The surface this nanobody covers lies on an ABM domain-containing protein from Anaerolinea, where a helix runs through a short loop into a strand. Everything said here about structure and binding comes from computational prediction rather than measurement.

Target sequence: MYATILRGQVSRENWGRLQTEYEKLLLSKPEEVLETFLLQSEDQPNLWQIVTLWRSEKAFRKAVEEKKTEACEALFCDMGSVPERLHFHVRRGFERI

Starting nanobody: EVQLAESGGGLVEPGGSLRLSCAASGRTFSSYMMGWGRQAPGKQRELVATISPGGYTNYVDSVKGRFTISRDNAKNTVYLQMNSLKPEDTAVYYCNATKPSSYGPPLESWGQGTQVTVSS

Predicted starting complex, target first:
Amino acid sequence: MYATILRGQVSRENWGRLQTEYEKLLLSKPEEVLETFLLQSEDQPNLWQIVTLWRSEKAFRKAVEEKKTEACEALFCDMGSVPERLHFHVRRGFERI
Amino acid sequence: EVQLAESGGGLVEPGGSLRLSCAASGRTFSSYMMGWGRQAPGKQRELVATISPGGYTNYVDSVKGRFTISRDNAKNTVYLQMNSLKPEDTAVYYCNATKPSSYGPPLESWGQGTQVTVSS
Repeated sequence: MYATILRGQVSRENWGRLQTEYEKLLLSKPEEVLETFLLQSEDQPNLWQIVTLWRSEKAFRKAVEEKKTEACEALFCDMGSVPERLHFHVRRGFERI
Repeated sequence: EVQLAESGGGLVEPGGSLRLSCAASGRTFSSYMMGWGRQAPGKQRELVATISPGGYTNYVDSVKGRFTISRDNAKNTVYLQMNSLKPEDTAVYYCNATKPSSYGPPLESWGQGTQVTVSS
């Protein structure tokens, strides 16, 4: 499994729109995505993250090549922040059924 | 990479107007988030207006209602219309182009700048 985080700053007036537009994107999420979450930092309320769990690094690279990752990037840009993308190999984990 | 060239700066009286232009070179102008930053003497550069690839604009409070950013993707050009200029708007104005990267930090480019001076 492979994890990515899109991280950006979103001003208070855009918090509602961000959530609404994110929910629309969930209707067309790529098959390569296992899970995705929209997170708001409690300590820094303008800091938002989209955490995505991918089937594999190869699955993420395929989604990049097919331009399936651009929608979430555009989401942050439309809120006035160009996001940073962080990448992680998942080494250990647990999931409750 | 994108190369950026600003124009339209100059000397203007308080309450006056200027229009800045930024010509961009490169294949993917329409995919960049474009913006204008400014740097007054002895201060940090600050981004004051942005326009997304989809045409959404954002402004800092100090310029809202006075400045308007726009883009022409056919001409690879971004504009800043500055109205009701104040002496505190005096700065070098820089064009900014930023693109999300699939890996790591955003890709960012700045122009060389154009001087705007608001003085009576």

Residues are numbered sequentially along each chain, without an antibody numbering scheme. On the target, the helix carries E73, A74, C77 and D78, the loop runs from G80 to P83, and the strand carries E84, R85 and H87.

The binder's CDR2 covers the end of the helix, with S52 hydrogen bonding to the target's D78. M33 of CDR1 rests against the helix and loop, while CDR3 reaches across the target's V82 to the strand. Each round is compared with the working design, the best so far, which is initially the starting nanobody.

## Round 1: G104K

G104K in CDR3 leaves predicted binding about the same. The glycine makes a backbone-to-backbone hydrogen bond with the target's R85, whereas lysine finds no lasting partner. The binder's Y103 and P106 also lose their packing on the target's H87 and E84, while its S102 gains a hydrogen bond to the target's T69. The loop seems to exchange one set of contacts for another, and G104 stays.

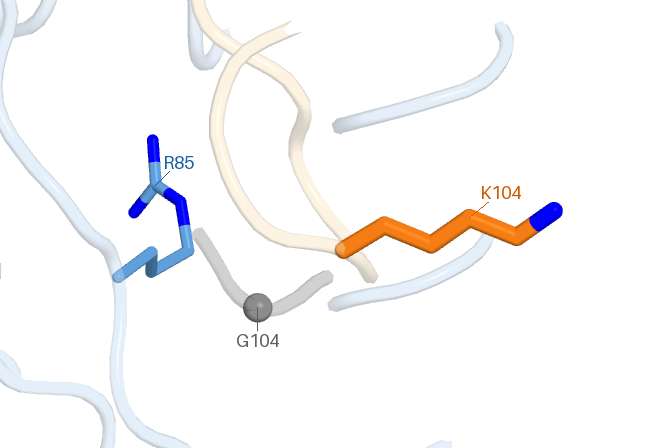
G104K near the target's R85, with the old side chain in gray, the new one in orange and target residues in blue. The close-ups each come from a single predicted structure, whose polar contacts are dashed; a bond that most other predictions lack is treated as absent in the text.

## Round 2: G54R

With G54R in CDR2, the nanobody is predicted to bind better. Glycine only grazes the target's D78, but arginine forms a salt bridge with it. The binder's N58 also gains a hydrogen bond to the backbone of D78. A long, positive side chain plausibly suits this spot because it can reach the acidic group from a position that previously offered almost nothing. R54 enters the working design.

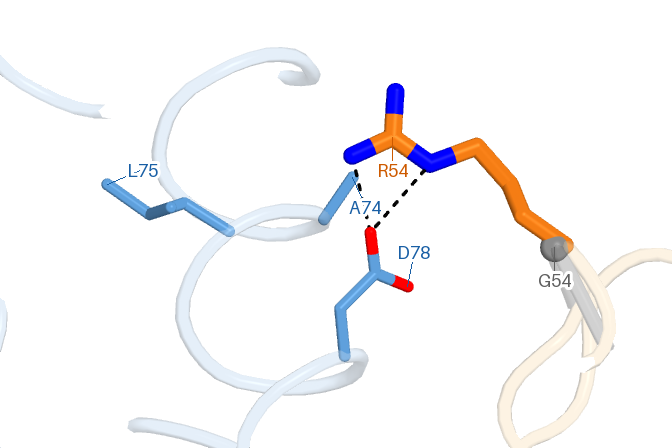
G54R with the target's A74, L75 and D78.

## Round 3: R54Y+Y56H

The pair R54Y+Y56H is predicted to bind far worse. In the working design, R54 pairs with the target's D78, and Y56 lies against the target's R17 and D78. The variant cannot be placed reliably on the target, so there are no new contacts to read. Losing the positive charge beside D78 is a reasonable suspect, but the two mutations cannot be separated. Both are dropped.

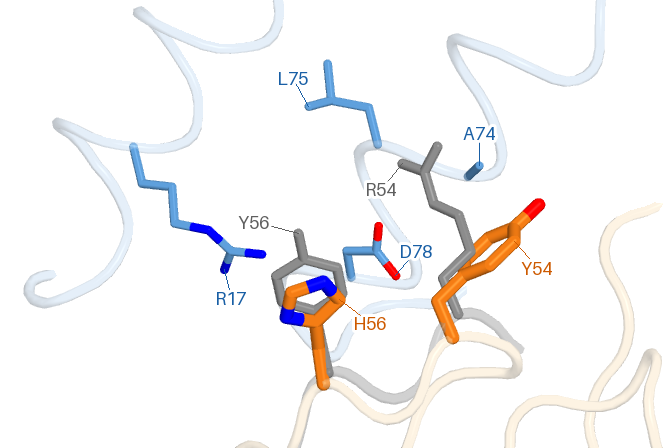
R54Y+Y56H with the target's R17, A74, L75 and D78.

## Round 4: N58M+S101W

Predicted binding hardly moves with N58M+S101W. In CDR2, N58 hydrogen bonds to the target's N14 and the backbone of D78, and packs against G80. Methionine lacks the amide for those bonds and only brushes the area. In CDR3, tryptophan makes as little contact with the target's E73 and R85 as serine does, so extra bulk does not guarantee extra interface.

Elsewhere, the binder's Y103 gains packing on the target's V64, and the binder's framework residue K64 loses a salt bridge with the target's E13. Gains and losses may offset each other. Neither mutation is kept.

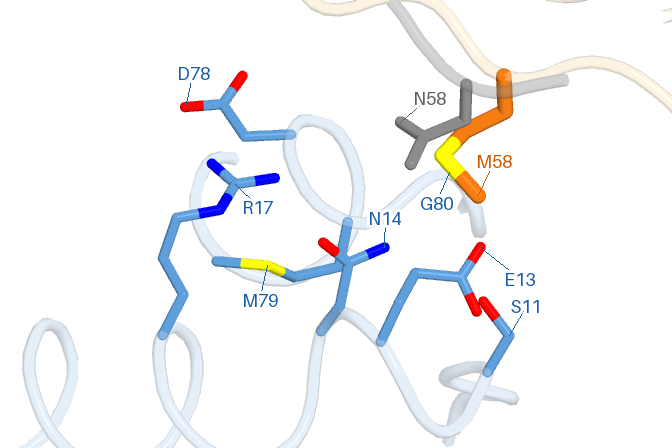
N58M with the target's S11, E13, N14, R17, D78, M79 and G80.

## Round 5: T50Y

T50Y in CDR2 is predicted to bind worse. Threonine scarcely reaches the target's G80, while tyrosine packs against it and hydrogen bonds to its backbone. However, the binder's M33 loses contact with the target's S81, and its N58 loses the bond to the backbone of the target's D78. The large ring may win its own contacts by displacing its neighbours, so T50 remains.

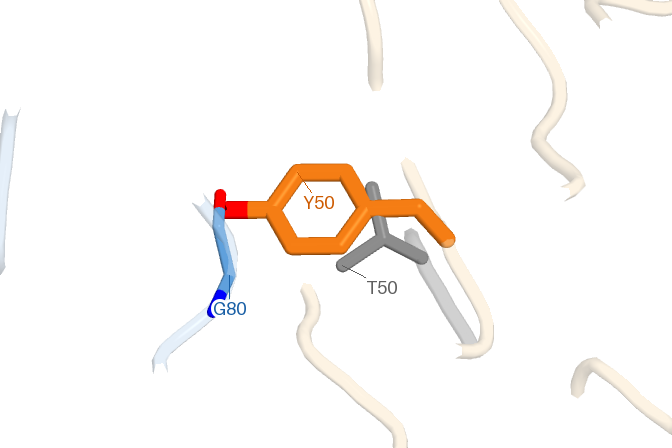
T50Y beside the target's G80.

## Round 6: P100F

The CDR3 mutation P100F is predicted to bind better. Proline sits on the target's E73, C77 and V82. Phenylalanine keeps E73 and trades the others for L6, P83 and R85, reaching toward the strands.

The binder's M33 loses its packing on the target's C77, and its S102 and G104 lose backbone hydrogen bonds to the target's H87 and R85. A likely reason for the net gain is that the ring buries nonpolar surface on leucine, proline and the hydrocarbon portions of the charged side chains. F100 joins the working design.

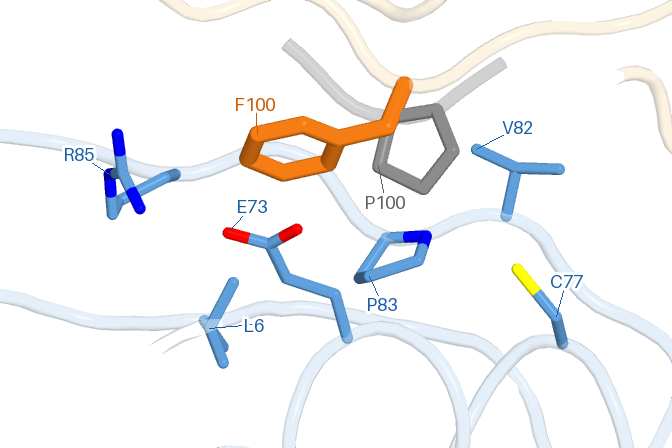
P100F among the target's L6, E73, C77, V82, P83 and R85.

## Round 7: S52D+R54H

Combining S52D+R54H gives a nanobody predicted to bind far worse. The original S52 packs against the target's C77 and D78 and hydrogen bonds to D78, while R54 supplies the salt bridge. No dependable binding position emerges for the variant. Either mutation could be responsible, since one brings a negative charge toward D78 and the other replaces a positive charge with a mostly neutral ring. The working design is unchanged.

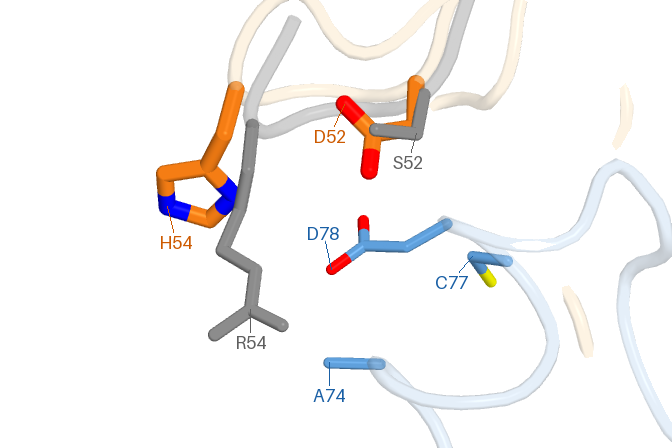
S52D+R54H laid onto the earlier design's pose, with the target's A74, C77 and D78.

## Round 8: S52D

On its own, S52D is also predicted to bind far worse. Again the model finds no trustworthy arrangement of the complex. Serine's hydroxyl can donate a hydrogen bond to the target's D78, whereas a charged aspartate cannot and would probably repel it. This mutation is enough to account for the previous round, which leaves the effect of R54H unknown. S52 is retained.

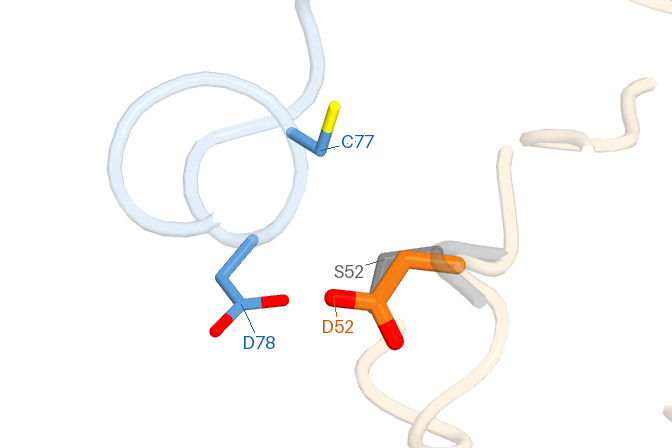
S52D laid onto the earlier design's pose, with the target's C77 and D78.

## Round 9: S52H

S52H is predicted to bind far worse too, and its placement on the target is uncertain. Histidine brings no negative charge, so repulsion cannot explain both substitutions. Both are larger than serine, which suggests that the space against the target's C77 and D78 suits a small side chain with a well-placed hydroxyl. The working design keeps its serine.

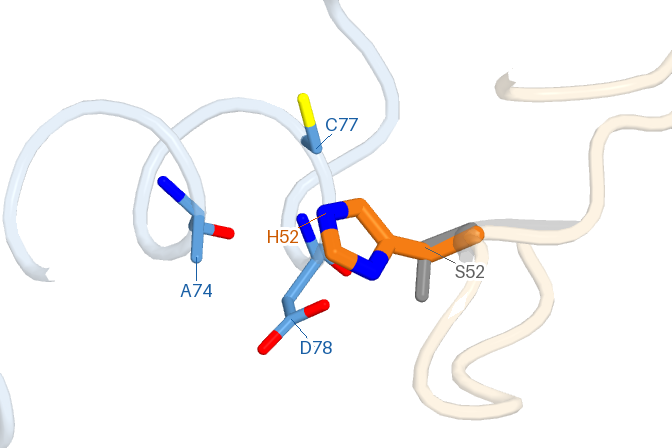
S52H laid onto the earlier design's pose, with the target's A74, C77 and D78.

## Round 10: Y56F+P105L

For Y56F+P105L, the prediction is far worse binding. Phenylalanine in CDR2 rests on the target's D78 as tyrosine does, and leucine in CDR3 rests on the target's E84 as proline does. The binder's M33 loses contact with the target's S81, but that hardly explains so large a drop. Removing proline might loosen CDR3, although this pair cannot establish that. Neither mutation goes forward.

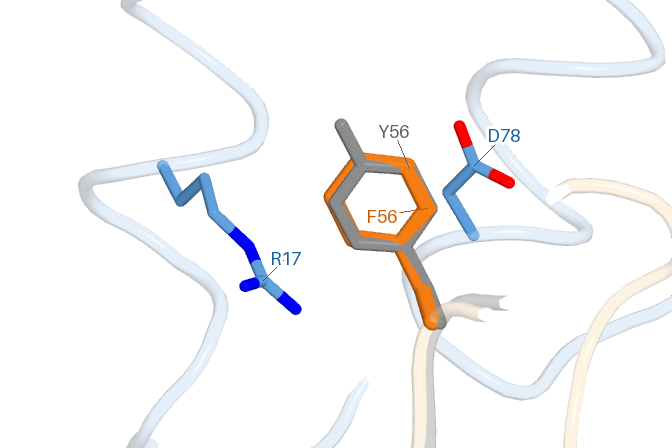
Y56F with the target's R17 and D78.

## Round 11: Y56S+S102Q

The variant Y56S+S102Q is predicted to bind better. At position 56, serine still packs on the target's D78. In CDR3, S102 makes only glancing contact with the target's R85 and H87. Q102 packs against the target's V64, hydrogen bonds to R85 and regains the backbone hydrogen bond to H87. The binder's R54 also settles against the target's A74.

Glutamine's length and polar tip seem suited to spanning this gap, though this round alone cannot assign the credit. Both mutations enter the working design.

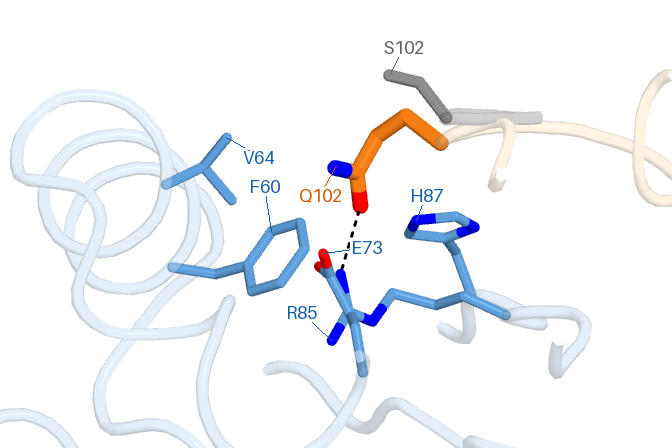
S102Q with the target's F60, V64, E73, R85 and H87.

## Round 12: S56Y

Restoring tyrosine with S56Y makes no clear difference to predicted binding. Either residue lies against the target's D78. Because Q102 is still present, this reversal points to S102Q as the source of the previous gain. The working design keeps S56.

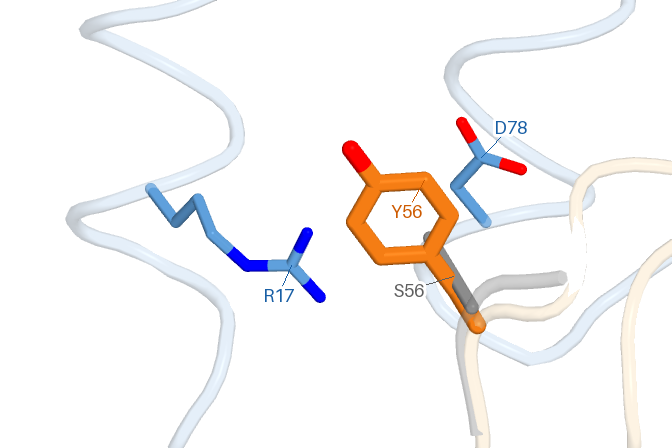
S56Y with the target's R17 and D78.

## Round 13: F100D+P106I

With F100D+P106I in CDR3, the nanobody is predicted to bind far worse. Beforehand, F100 covers the target's L6, E73, P83 and R85, and P106 covers its V82 and E84. Afterwards, the complex has no reliable modelled arrangement. Aspartate would put a charge on partly nonpolar surface near the acidic E73, and isoleucine would remove proline's restraint on the loop. Either could matter, and both are discarded.

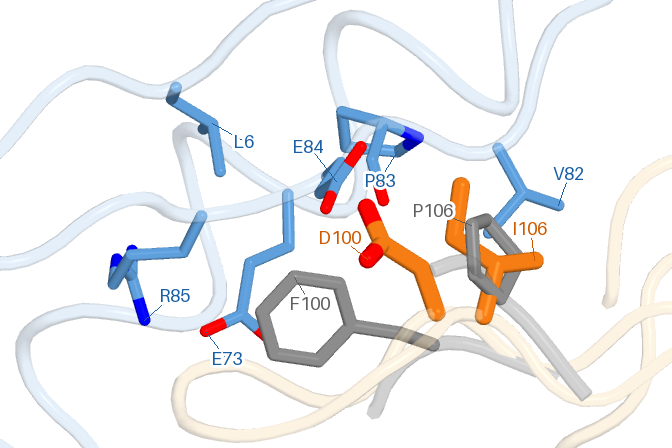
F100D+P106I laid onto the earlier design's pose, with the target's L6, E73, V82, P83, E84 and R85.

## Round 14: T98R

T98R in CDR3 is predicted to bind about as well as the working design. Arginine packs against the target's V82 just as threonine does, and the binder's M33 regains contact with the target's C77. Unlike R54, this arginine forms no salt bridge, which may be why its charge brings no evident benefit. T98 stays.

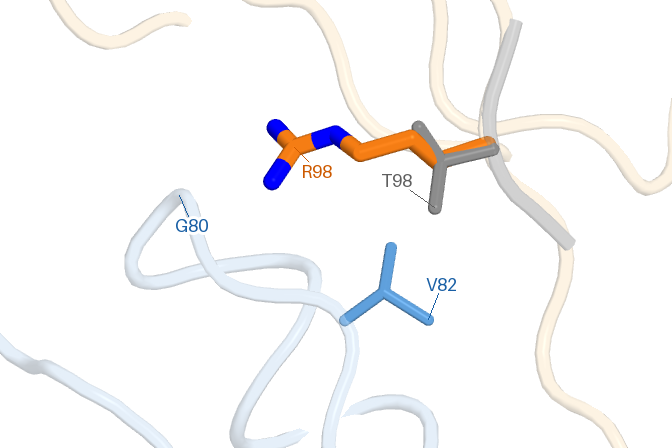
T98R with the target's G80 and V82.

## Round 15: S56P

S56P leaves predicted binding essentially level. Proline preserves the packing on the target's D78, and the binder's Y103 picks up a hydrogen bond to the target's R61. With tyrosine, serine and proline all comparable, position 56 appears tolerant. That shifts suspicion in rounds 3 and 10 toward R54Y and P105L, without proving either responsible. S56 is kept.

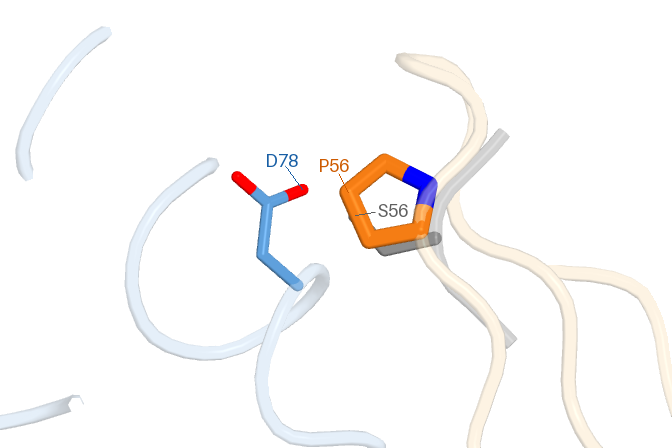
S56P beside the target's D78.

## Round 16: N58Q

Little changes in predicted binding with N58Q. The longer amide keeps the hydrogen bond to the target's N14 and the packing on G80, adds packing on M79, and gives up the bond to the backbone of D78. The binder's S56 gains a hydrogen bond to the target's R17. The exchange looks roughly even, and N58 remains.

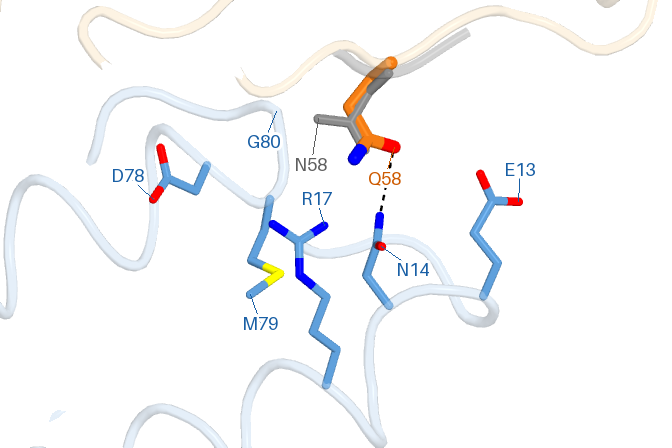
N58Q with the target's E13, N14, R17, D78, M79 and G80.

## The resulting design

The best design overall comes from round 11 and carries G54R+Y56S+P100F+S102Q. It is predicted to bind far better than the starting nanobody, with a confidently modelled interface.

Final sequence: EVQLAESGGGLVEPGGSLRLSCAASGRTFSSYMMGWGRQAPGKQRELVATISPRGSTNYVDSVKGRFTISRDNAKNTVYLQMNSLKPEDTAVYYCNATKFSQYGPPLESWGQGTQVTVSS

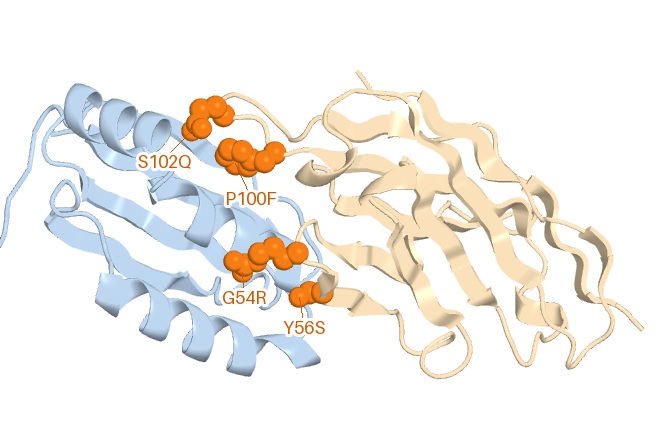
The whole final complex, with the target in pale blue, the binder in pale orange and side chains that differ from the start as orange spheres.

## What this target wants from a binder

At the target's D78, the predictions favor a small hydrogen bond donor at binder position 52 and a long, positive side chain at 54, here serine and arginine. Along the strands, they favor an aromatic ring at 100 to cover the target's L6 and P83, and glutamine at 102 to reach its V64, R85 and H87. Between these regions, the binder's M33, T98 and P106 cover the target's V82.

Binder positions 56, 58, 98 and 104 accept at least some substitutions with little predicted effect. The predictions argue against aspartate or histidine at 52 and a bulky tyrosine at 50. They also suggest caution about removing the charge at 54, placing an acid at 100, or replacing the prolines at 105 and 106, although those mutations appear only in pairs.